# Reshaping a nanobody against the copper chaperone PCu(A)C

The target was the copper chaperone PCu(A)C from Gammaproteobacteria.

Target sequence: MKRTITALTLVISLAACSIESAPLVASDVHIMRPIPGASATAGYLSLTNTTGQPITITRVASPQFASVEMHESAIEDGISRMYPLPQVTVLPGQSVDFRRGGKHLMLRNPVNEFESVQLQFHAGVALVLTVDAAVED

Starting nanobody, numbered sequentially rather than by an antibody scheme: QVQLQESGGGLVQAGGSLRLSCKASGIPFSKVILTWYRQAPGKERELVALILKDGQRNTVDSVKGRFTISRDNVQNTVYLEMNNLKPEDTAVYYCNARYGSDAKSYWGQGTQVTVSS

Predicted structure:
Amino acid sequence: MKRTITALTLVISLAACSIESAPLVASDVHIMRPIPGASATAGYLSLTNTTGQPITITRVASPQFASVEMHESAIEDGISRMYPLPQVTVLPGQSVDFRRGGKHLMLRNPVNEFESVQLQFHAGVALVLTVDAAVED
Amino acid sequence: QVQLQESGGGLVQAGGSLRLSCKASGIPFSKVILTWYRQAPGKERELVALILKDGQRNTVDSVKGRFTISRDNVQNTVYLEMNNLKPEDTAVYYCNARYGSDAKSYWGQGTQVTVSS
Repeated sequence: MKRTITALTLVISLAACSIESAPLVASDVHIMRPIPGASATAGYLSLTNTTGQPITITRVASPQFASVEMHESAIEDGISRMYPLPQVTVLPGQSVDFRRGGKHLMLRNPVNEFESVQLQFHAGVALVLTVDAAVED
Repeated sequence: QVQLQESGGGLVQAGGSLRLSCKASGIPFSKVILTWYRQAPGKERELVALILKDGQRNTVDSVKGRFTISRDNVQNTVYLEMNNLKPEDTAVYYCNARYGSDAKSYWGQGTQVTVSS
């Protein structure tokens, strides 16, 4: 007479302990303190799309400023010029850098005194990323 | 000199599991974003999974719940644990490392995964 003992192996899935990324992630965030007398300052960061679908940023806002615009700098005939970017697309798995000499955020007309800035990134009507950062010297 | 070497591919039956590894050298591993891509015959290379510097990660919908990316910054290795494999997962799998969008990204040579029914 054979006794068959079926051992139930409990498979513990570690997937429940995973730290899943947000669809769009900011890193290396730097928001510059306005130069005395200036009505605008610059913001820099890297945006990473962690999904398999494109993300198109169409608007940026901040409660601390009247407006935030995306711009890109270029050299034309030896002259540095800034151009507005109406949108920025981050392809699946890719990053877009806002860095000196390239893309940057223009934060215009502070509305209050502040020690930190919040940036709100929109894809059309959807708020897709909120970033909080201290102002730097 | 940066080098990425994938390993762990092979032939497996549907429903099976594989673990891919990608060992990196010549790069500050803790400071890069790591991704797995795959390319099936006649298809474009596509994202599979991504893991950020701080360990936050994501997988694309077609493999969510079946594939898990992880990184070991001591061994300079990124992994792809693949479970419940399907014939549709048959592809060459590539490891990629990058700092950001500054055009310096690095690719491995790829490892073949073949899933038979």

Every structure and outcome that follows was predicted by computation, and none was measured in an assay.

## Round 1: p.Arg57Leu/p.Arg98Thr/p.Ser101Ile

The first round combined p.Arg57Leu/p.Arg98Thr/p.Ser101Ile, and predicted affinity decreased. In the binder's CDR2, Leu57 kept the backbone hydrogen bonds to target Ile19 and Ser21 and added contact with Ser18, while binder Asn58 lost a hydrogen bond to target Thr50. In CDR3, Arg98 had engaged target Gly93, Gln94 and Ser95, but threonine held none of them steadily, and position 101 stayed marginal. The loss at 98 was a plausible cause, though three simultaneous replacements left that open. The starting design stayed.

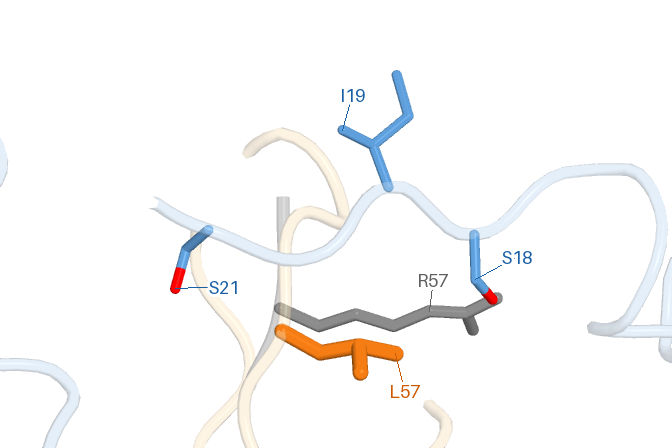
Binder p.Arg57Leu, with the old side chain in gray and the new in orange, beside target Ser18, Ile19 and Ser21 in blue. The close-ups each come from a single predicted structure, whose polar contacts are dashed; the text follows the consensus of the predictions, so the two can differ.

## Round 2: p.Ser101Gln

With p.Ser101Gln alone, predicted affinity decreased sharply from the start. The CDR3 serine had only grazed target Asp97 and Arg99, yet the variant could not be placed reliably on the target. Such faint contacts did not explain so large an effect.

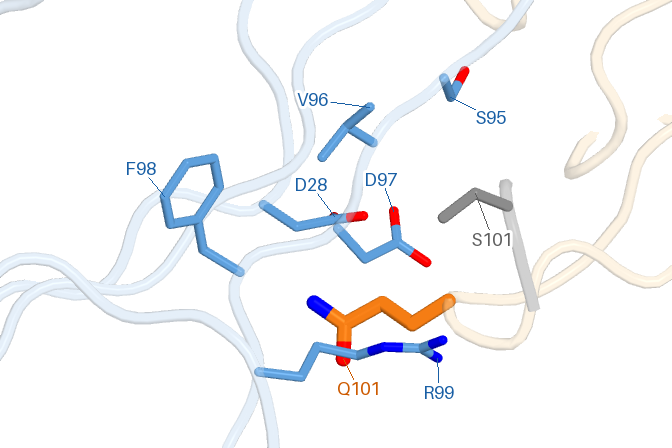
Binder p.Ser101Gln, overlaid on the earlier pose, near target Asp28 and Ser95 through Arg99.

## Round 3: p.Arg98Ile/p.Gly100His/p.Asp102Thr

Next came p.Arg98Ile/p.Gly100His/p.Asp102Thr, all in CDR3, and a large decrease in predicted affinity. No dependable binding mode emerged. Binder Gly100 and Asp102 had lain at the fringe, near target Asp97, whereas Arg98 had hydrogen-bonded to target Gly93 and Ser95. An isoleucine side chain cannot make such bonds, but its share of the damage was not isolated.

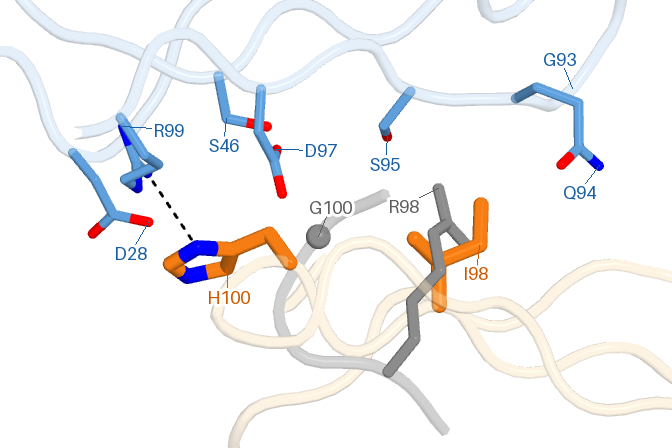
Binder p.Arg98Ile/p.Gly100His, with target residues including Gly93, Gln94, Ser95 and Asp97.

## Round 4: p.Gly100Lys

The replacement p.Gly100Lys decreased predicted affinity, again relative to the start. You might have expected a salt bridge to target Asp97, but the lysine merely brushed it, as glycine had. Binder Arg98 also stopped resting against target Gln94. Perhaps glycine's flexible backbone helped CDR3 settle into place.

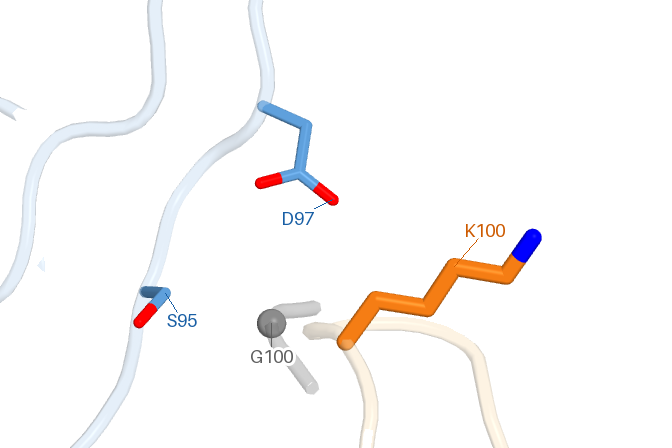
Binder p.Gly100Lys beside target Ser95 and Asp97.

## Round 5: p.Leu50Ile

In CDR2, p.Leu50Ile increased predicted affinity and gave a new best design so far. Both side chains lay against target Thr50 and Gly93, so the contacts alone did not account for the gain. Isoleucine is the same size as leucine but branches closer to the backbone, and that shape may have fitted this patch more snugly. Ile50 was carried forward.

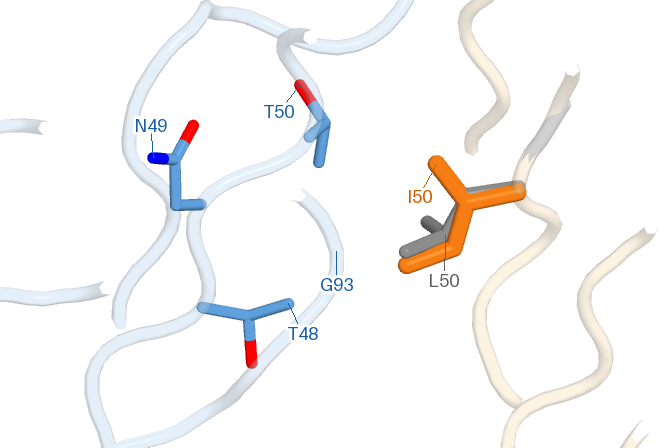
Binder p.Leu50Ile with target Thr48, Asn49, Thr50 and Gly93.

## Round 6: p.Ile50Ser/p.Gln56Asn/p.Asp102Tyr

On that background, p.Ile50Ser/p.Gln56Asn/p.Asp102Tyr decreased predicted affinity steeply, leaving no trustworthy model of the complex. Serine removed hydrophobic bulk from binder position 50, and asparagine shortened a side chain that had touched target Ile19 and Ser21. Tyrosine removed the charge of binder Asp102, which by now formed a salt bridge with target Arg99, albeit near the like-charged Asp97. Any of these could have contributed.

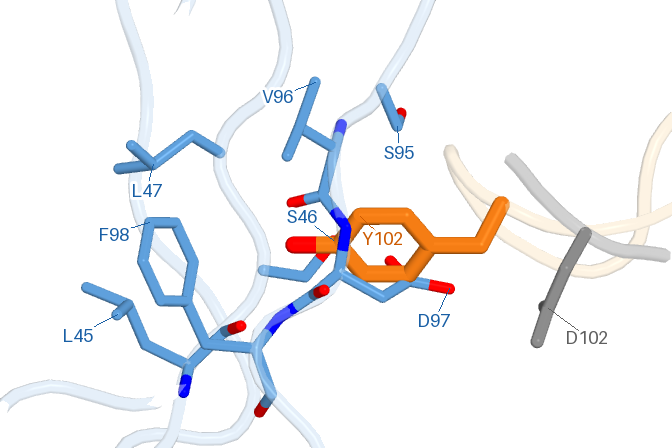
Binder p.Asp102Tyr, superimposed on the earlier pose, near target Leu45 through Leu47 and Ser95 through Phe98.

## Round 7: p.Leu52Gln

Under p.Leu52Gln, predicted affinity decreased greatly. This CDR2 leucine had rested on Val25, in a strand of the target, and with glutamine the binder's placement became uncertain. A polar amide is a poor partner for valine, so losing leucine's particular nonpolar fit was a reasonable explanation.

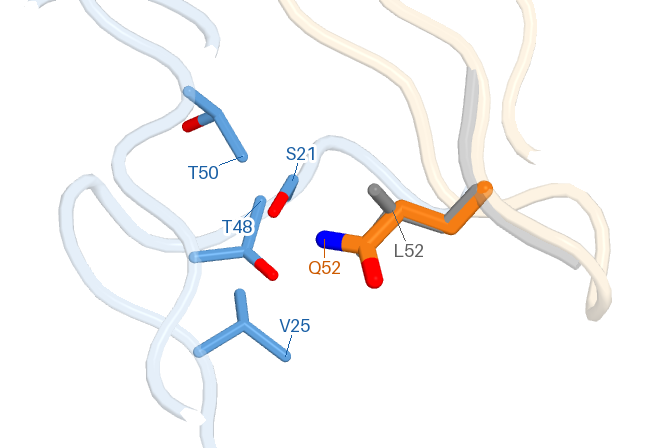
Binder p.Leu52Gln, set onto the earlier pose, with target Ser21, Val25, Thr48 and Thr50.

## Round 8: p.Arg57Leu

Tried by itself, p.Arg57Leu left predicted affinity essentially unchanged and was not kept. Binder position 57 bonded to target Ile19 and Ser21 through its backbone, which leucine could do as well as arginine. Elsewhere, gains and losses seemed to cancel. Framework Tyr37 gained hydrogen bonds to the target backbone at Pro92 and Gly93, and framework Leu47 reached target Thr51, while binder Ile50 and Arg98 gave up contacts around target Gly93.

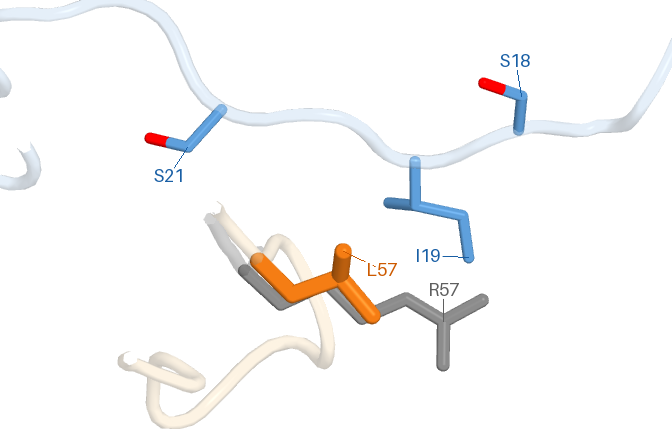
Binder p.Arg57Leu alongside target Ser18, Ile19 and Ser21.

## Round 9: p.Leu52Ile

The replacement p.Leu52Ile brought a large decrease in predicted affinity. Isoleucine still touched target Val25, but binder Arg57 and Asn58 lost their hydrogen bonds to the target backbone at Ile19 and Thr50, respectively. New contacts from binder Ser101 to target Val96 and Asp97 did not compensate. The swap that had helped at position 50 may here have nudged CDR2 out of alignment, suggesting that shape mattered as well as hydrophobicity.

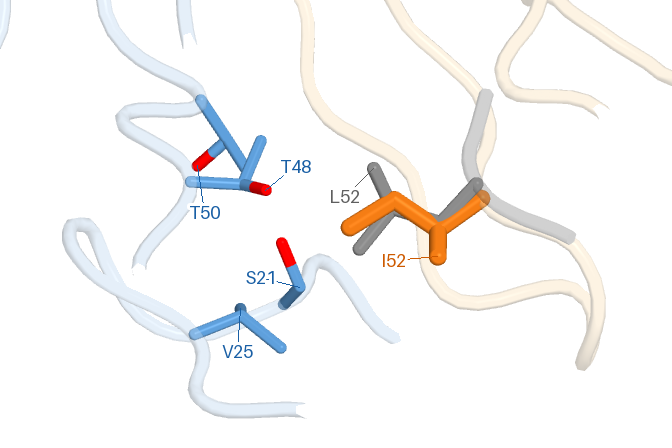
Binder p.Leu52Ile among target Ser21, Val25, Thr48 and Thr50.

## Round 10: p.Arg98Gln

With p.Arg98Gln, predicted affinity increased, and Gln98 joined Ile50 in the best design so far. Arginine had lain along target Gln94 and hydrogen-bonded to Ser95 and the backbone of Gly93. Glutamine bonded to the backbone of both Gly93 and Ser95. Its amide can donate and accept hydrogen bonds, which may have suited this target strand. Binder Tyr37 and Asp102 also gained hydrogen bonds to target Pro92 and Asp97, respectively, and binder Leu47 met target Thr51.

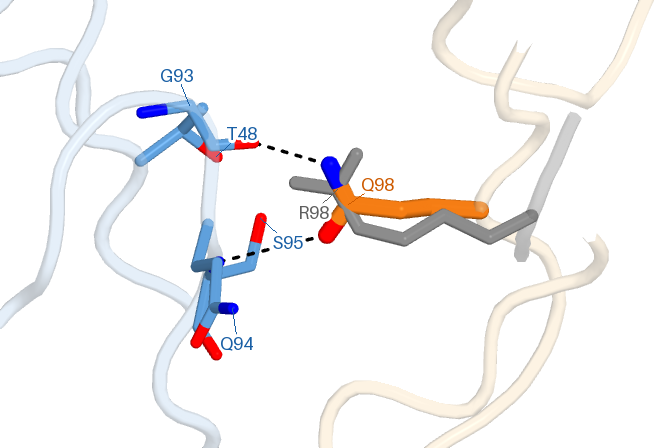
Binder p.Arg98Gln with target Thr48, Gly93, Gln94 and Ser95.

## Round 11: p.Ile50Ala/p.Gln56Arg/p.Gly100Ser

The combination p.Ile50Ala/p.Gln56Arg/p.Gly100Ser sharply decreased predicted affinity. Without a credible pose, only the earlier contacts offered clues. Alanine trimmed the side chain covering target Thr50 and Gly93, arginine put length and charge where glutamine had met target Ser21, and serine replaced a flexible glycine near target Asp97. Their effects could not be separated.

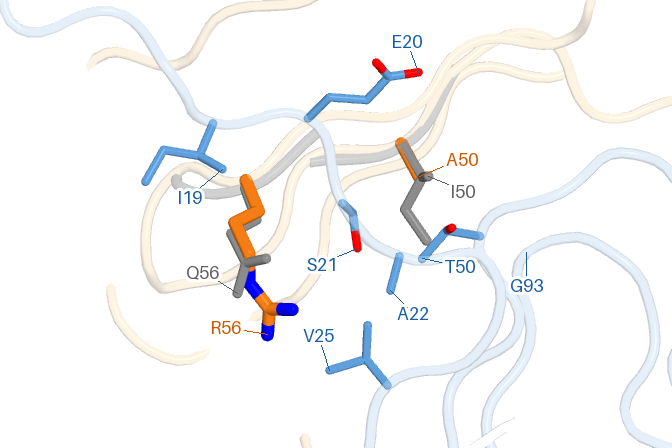
Binder p.Ile50Ala/p.Gln56Arg, overlaid on the earlier pose, with target residues including Ile19, Ser21, Thr50 and Gly93.

## Round 12: p.Leu52Ile/p.Arg57Pro/p.Ala103Tyr

After p.Leu52Ile/p.Arg57Pro/p.Ala103Tyr, predicted affinity decreased markedly, and the binding geometry was unresolved. Ile52 had already been costly alone. Proline lacks a backbone amide hydrogen and could have disrupted the pairing with target Ile19 and Ser21. Tyrosine added a large ring where binder Ala103 had scarcely reached target Ser95 and Asp97. Whether those two added harm remained unknown.

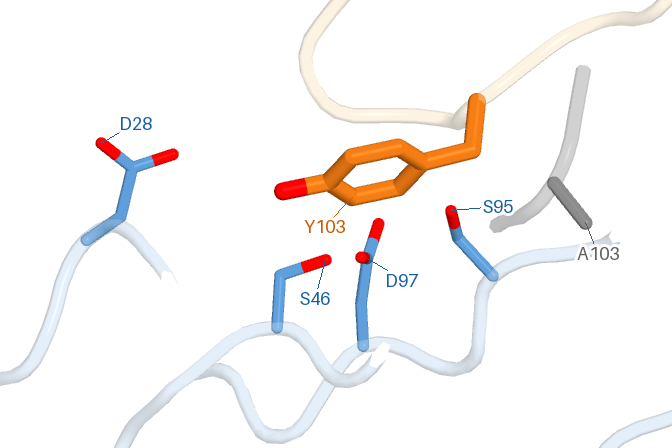
Binder p.Ala103Tyr, placed on the earlier pose, near target Asp28, Ser46, Ser95 and Asp97.

## Round 13: p.Ile50Met

Back in CDR2, p.Ile50Met decreased predicted affinity. Methionine kept the contacts with target Thr50 and Gly93 and even extended to Thr48. However, binder Leu47 came away from target Pro92 and Gly93, and binder Gln98 lost its bond to the backbone of target Ser95. The longer side chain apparently gained its contact at its neighbors' expense, and Ile50 stayed.

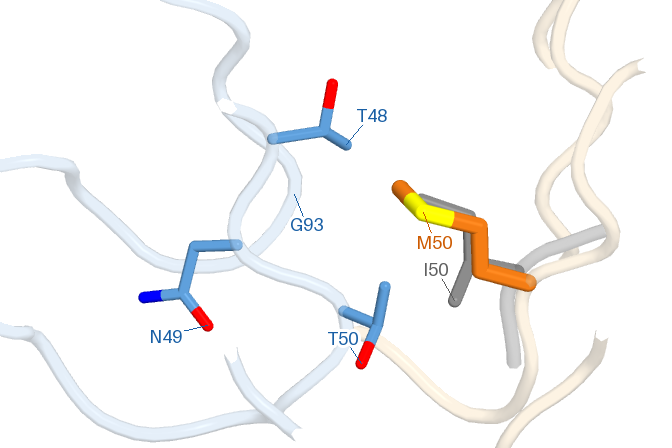
Binder p.Ile50Met beside target Thr48, Asn49, Thr50 and Gly93.

## Round 14: p.Ser101Asp

The result of p.Ser101Asp was a decrease in predicted affinity. In the best design so far, Ser101 sat against target Arg99. Aspartate only skimmed target Arg99 and Asp97, and binder Asp102 lost its salt bridge to that arginine, although binder Leu52 gained contact with target Thr50. Since glutamine had also fared poorly here, a small, neutral residue may have suited this part of CDR3.

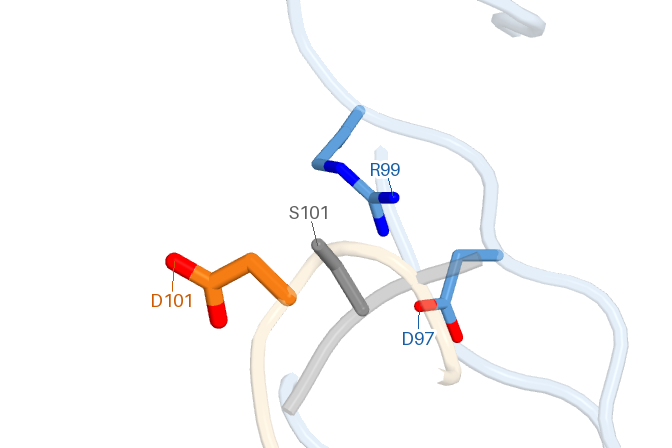
Binder p.Ser101Asp near target Asp97 and Arg99.

## Round 15: p.Gln98Thr

When p.Gln98Thr was introduced, predicted affinity decreased. Glutamine's bonds to the backbone of target Gly93 and Ser95 vanished, and threonine found no lasting partner, just as in the first round. The salt bridge from binder Asp102 to target Arg99 went too. Threonine is polar, but it was probably too short to reach the strand.

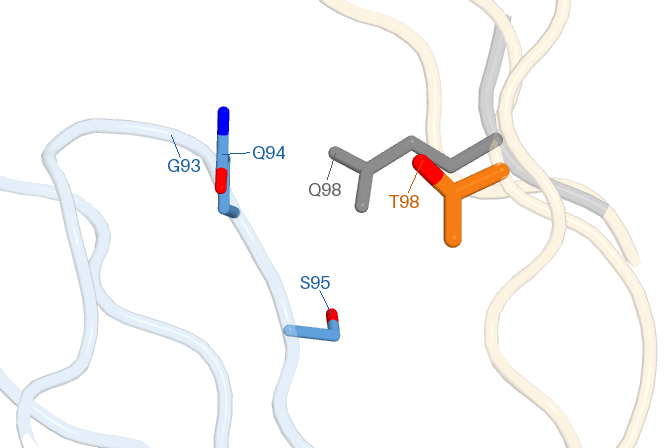
Binder p.Gln98Thr with target Gly93, Gln94 and Ser95.

## Round 16: p.Arg57Ser

The replacement p.Arg57Ser made no appreciable difference to predicted affinity, so Arg57 remained. The backbone bonds to target Ile19 and Ser21 survived, while binder Gln56 added contact with target Ile19 and binder Gln98 a hydrogen bond to target Ser95. Serine, like leucine, had matched arginine, which suggested that the backbone did most of the work here.

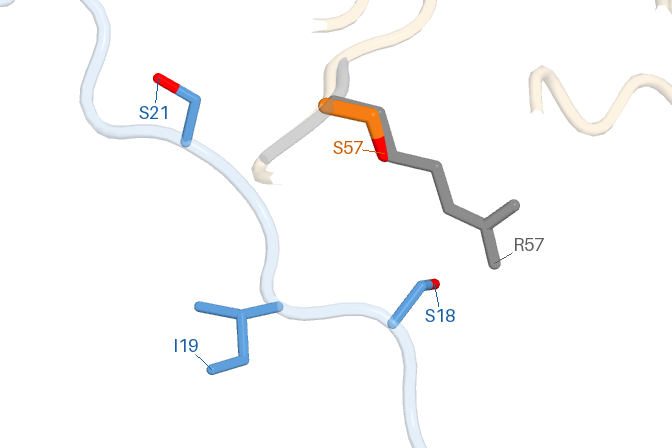
Binder p.Arg57Ser next to target Ser18, Ile19 and Ser21.

## Round 17: p.Ile33Asn/p.Arg57His/p.Ser105Asn

With p.Ile33Asn/p.Arg57His/p.Ser105Asn, predicted affinity increased, and all three were kept. In CDR1, Ile33 had hardly touched target Thr48 and Ser95, whereas asparagine hydrogen-bonded to Thr48. Binder His57 preserved the backbone pairing and also leaned on target Ile19. In CDR3, Asn105 bonded to target Gln94, where serine had lacked a stable contact.

Binder Gln98 now engaged target Gln94 as well, releasing Gly93, which binder Thr35 touched. Binder Asn58 and Asp102 each lost a hydrogen bond, to target Thr50 and Asp97, respectively. The new amides plausibly suited the polar strand surface, but no single replacement could take the credit.

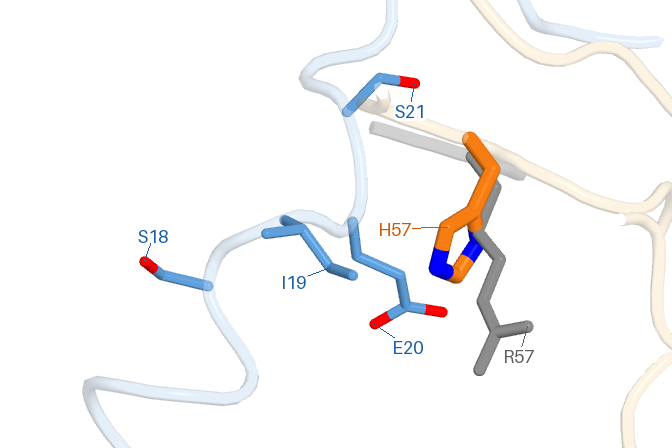
Binder p.Arg57His with target Ser18, Ile19, Glu20 and Ser21.

## Taken together: p.Ile33Asn/p.Leu50Ile/p.Arg57His/p.Arg98Gln/p.Ser105Asn

The best design overall carried these five replacements, with a large increase in predicted affinity over the start and a confidently modelled interface.

Final sequence: QVQLQESGGGLVQAGGSLRLSCKASGIPFSKVNLTWYRQAPGKERELVAIILKDGQHNTVDSVKGRFTISRDNVQNTVYLEMNNLKPEDTAVYYCNAQYGSDAKNYWGQGTQVTVSS

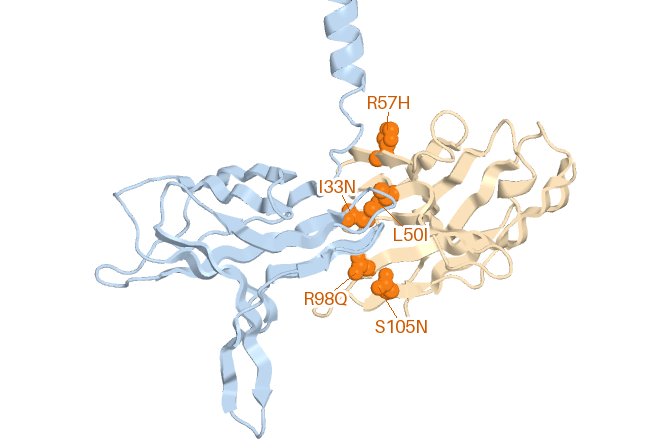
The whole final complex, with the target in pale blue, the binder in pale orange and side chains that differ from the start as orange spheres.

So what did this target want from a binder? In CDR2, the predictions favored hydrophobic side chains of a particular shape: isoleucine at 50 against target Thr50 and Gly93, and leucine at 52 against target Val25. Position 57 accepted varied side chains while its backbone paired with target Ile19 and Ser21. Along the target's strands, the predictions favored glutamine at 98 for Gln94 and Ser95. Asparagines at 33 and 105 served target Thr48 and Gln94, though they were tested only together with His57.

Several binder residues that were never varied also carried the modelled interface. Tyr37 and Leu47 held the region around target Pro92 and Gly93, Asn58 bonded to the backbone of target Thr50, and Lys53 and Lys64 formed salt bridges with target Asp28 and Glu20, respectively.

The predictions argued against methionine at binder position 50, isoleucine or glutamine at 52, threonine at 98, and larger side chains in place of Gly100 or Ser101, however light their contacts looked. Small residues at 50 and proline at 57 were also suspect, but only on the evidence of combined replacements.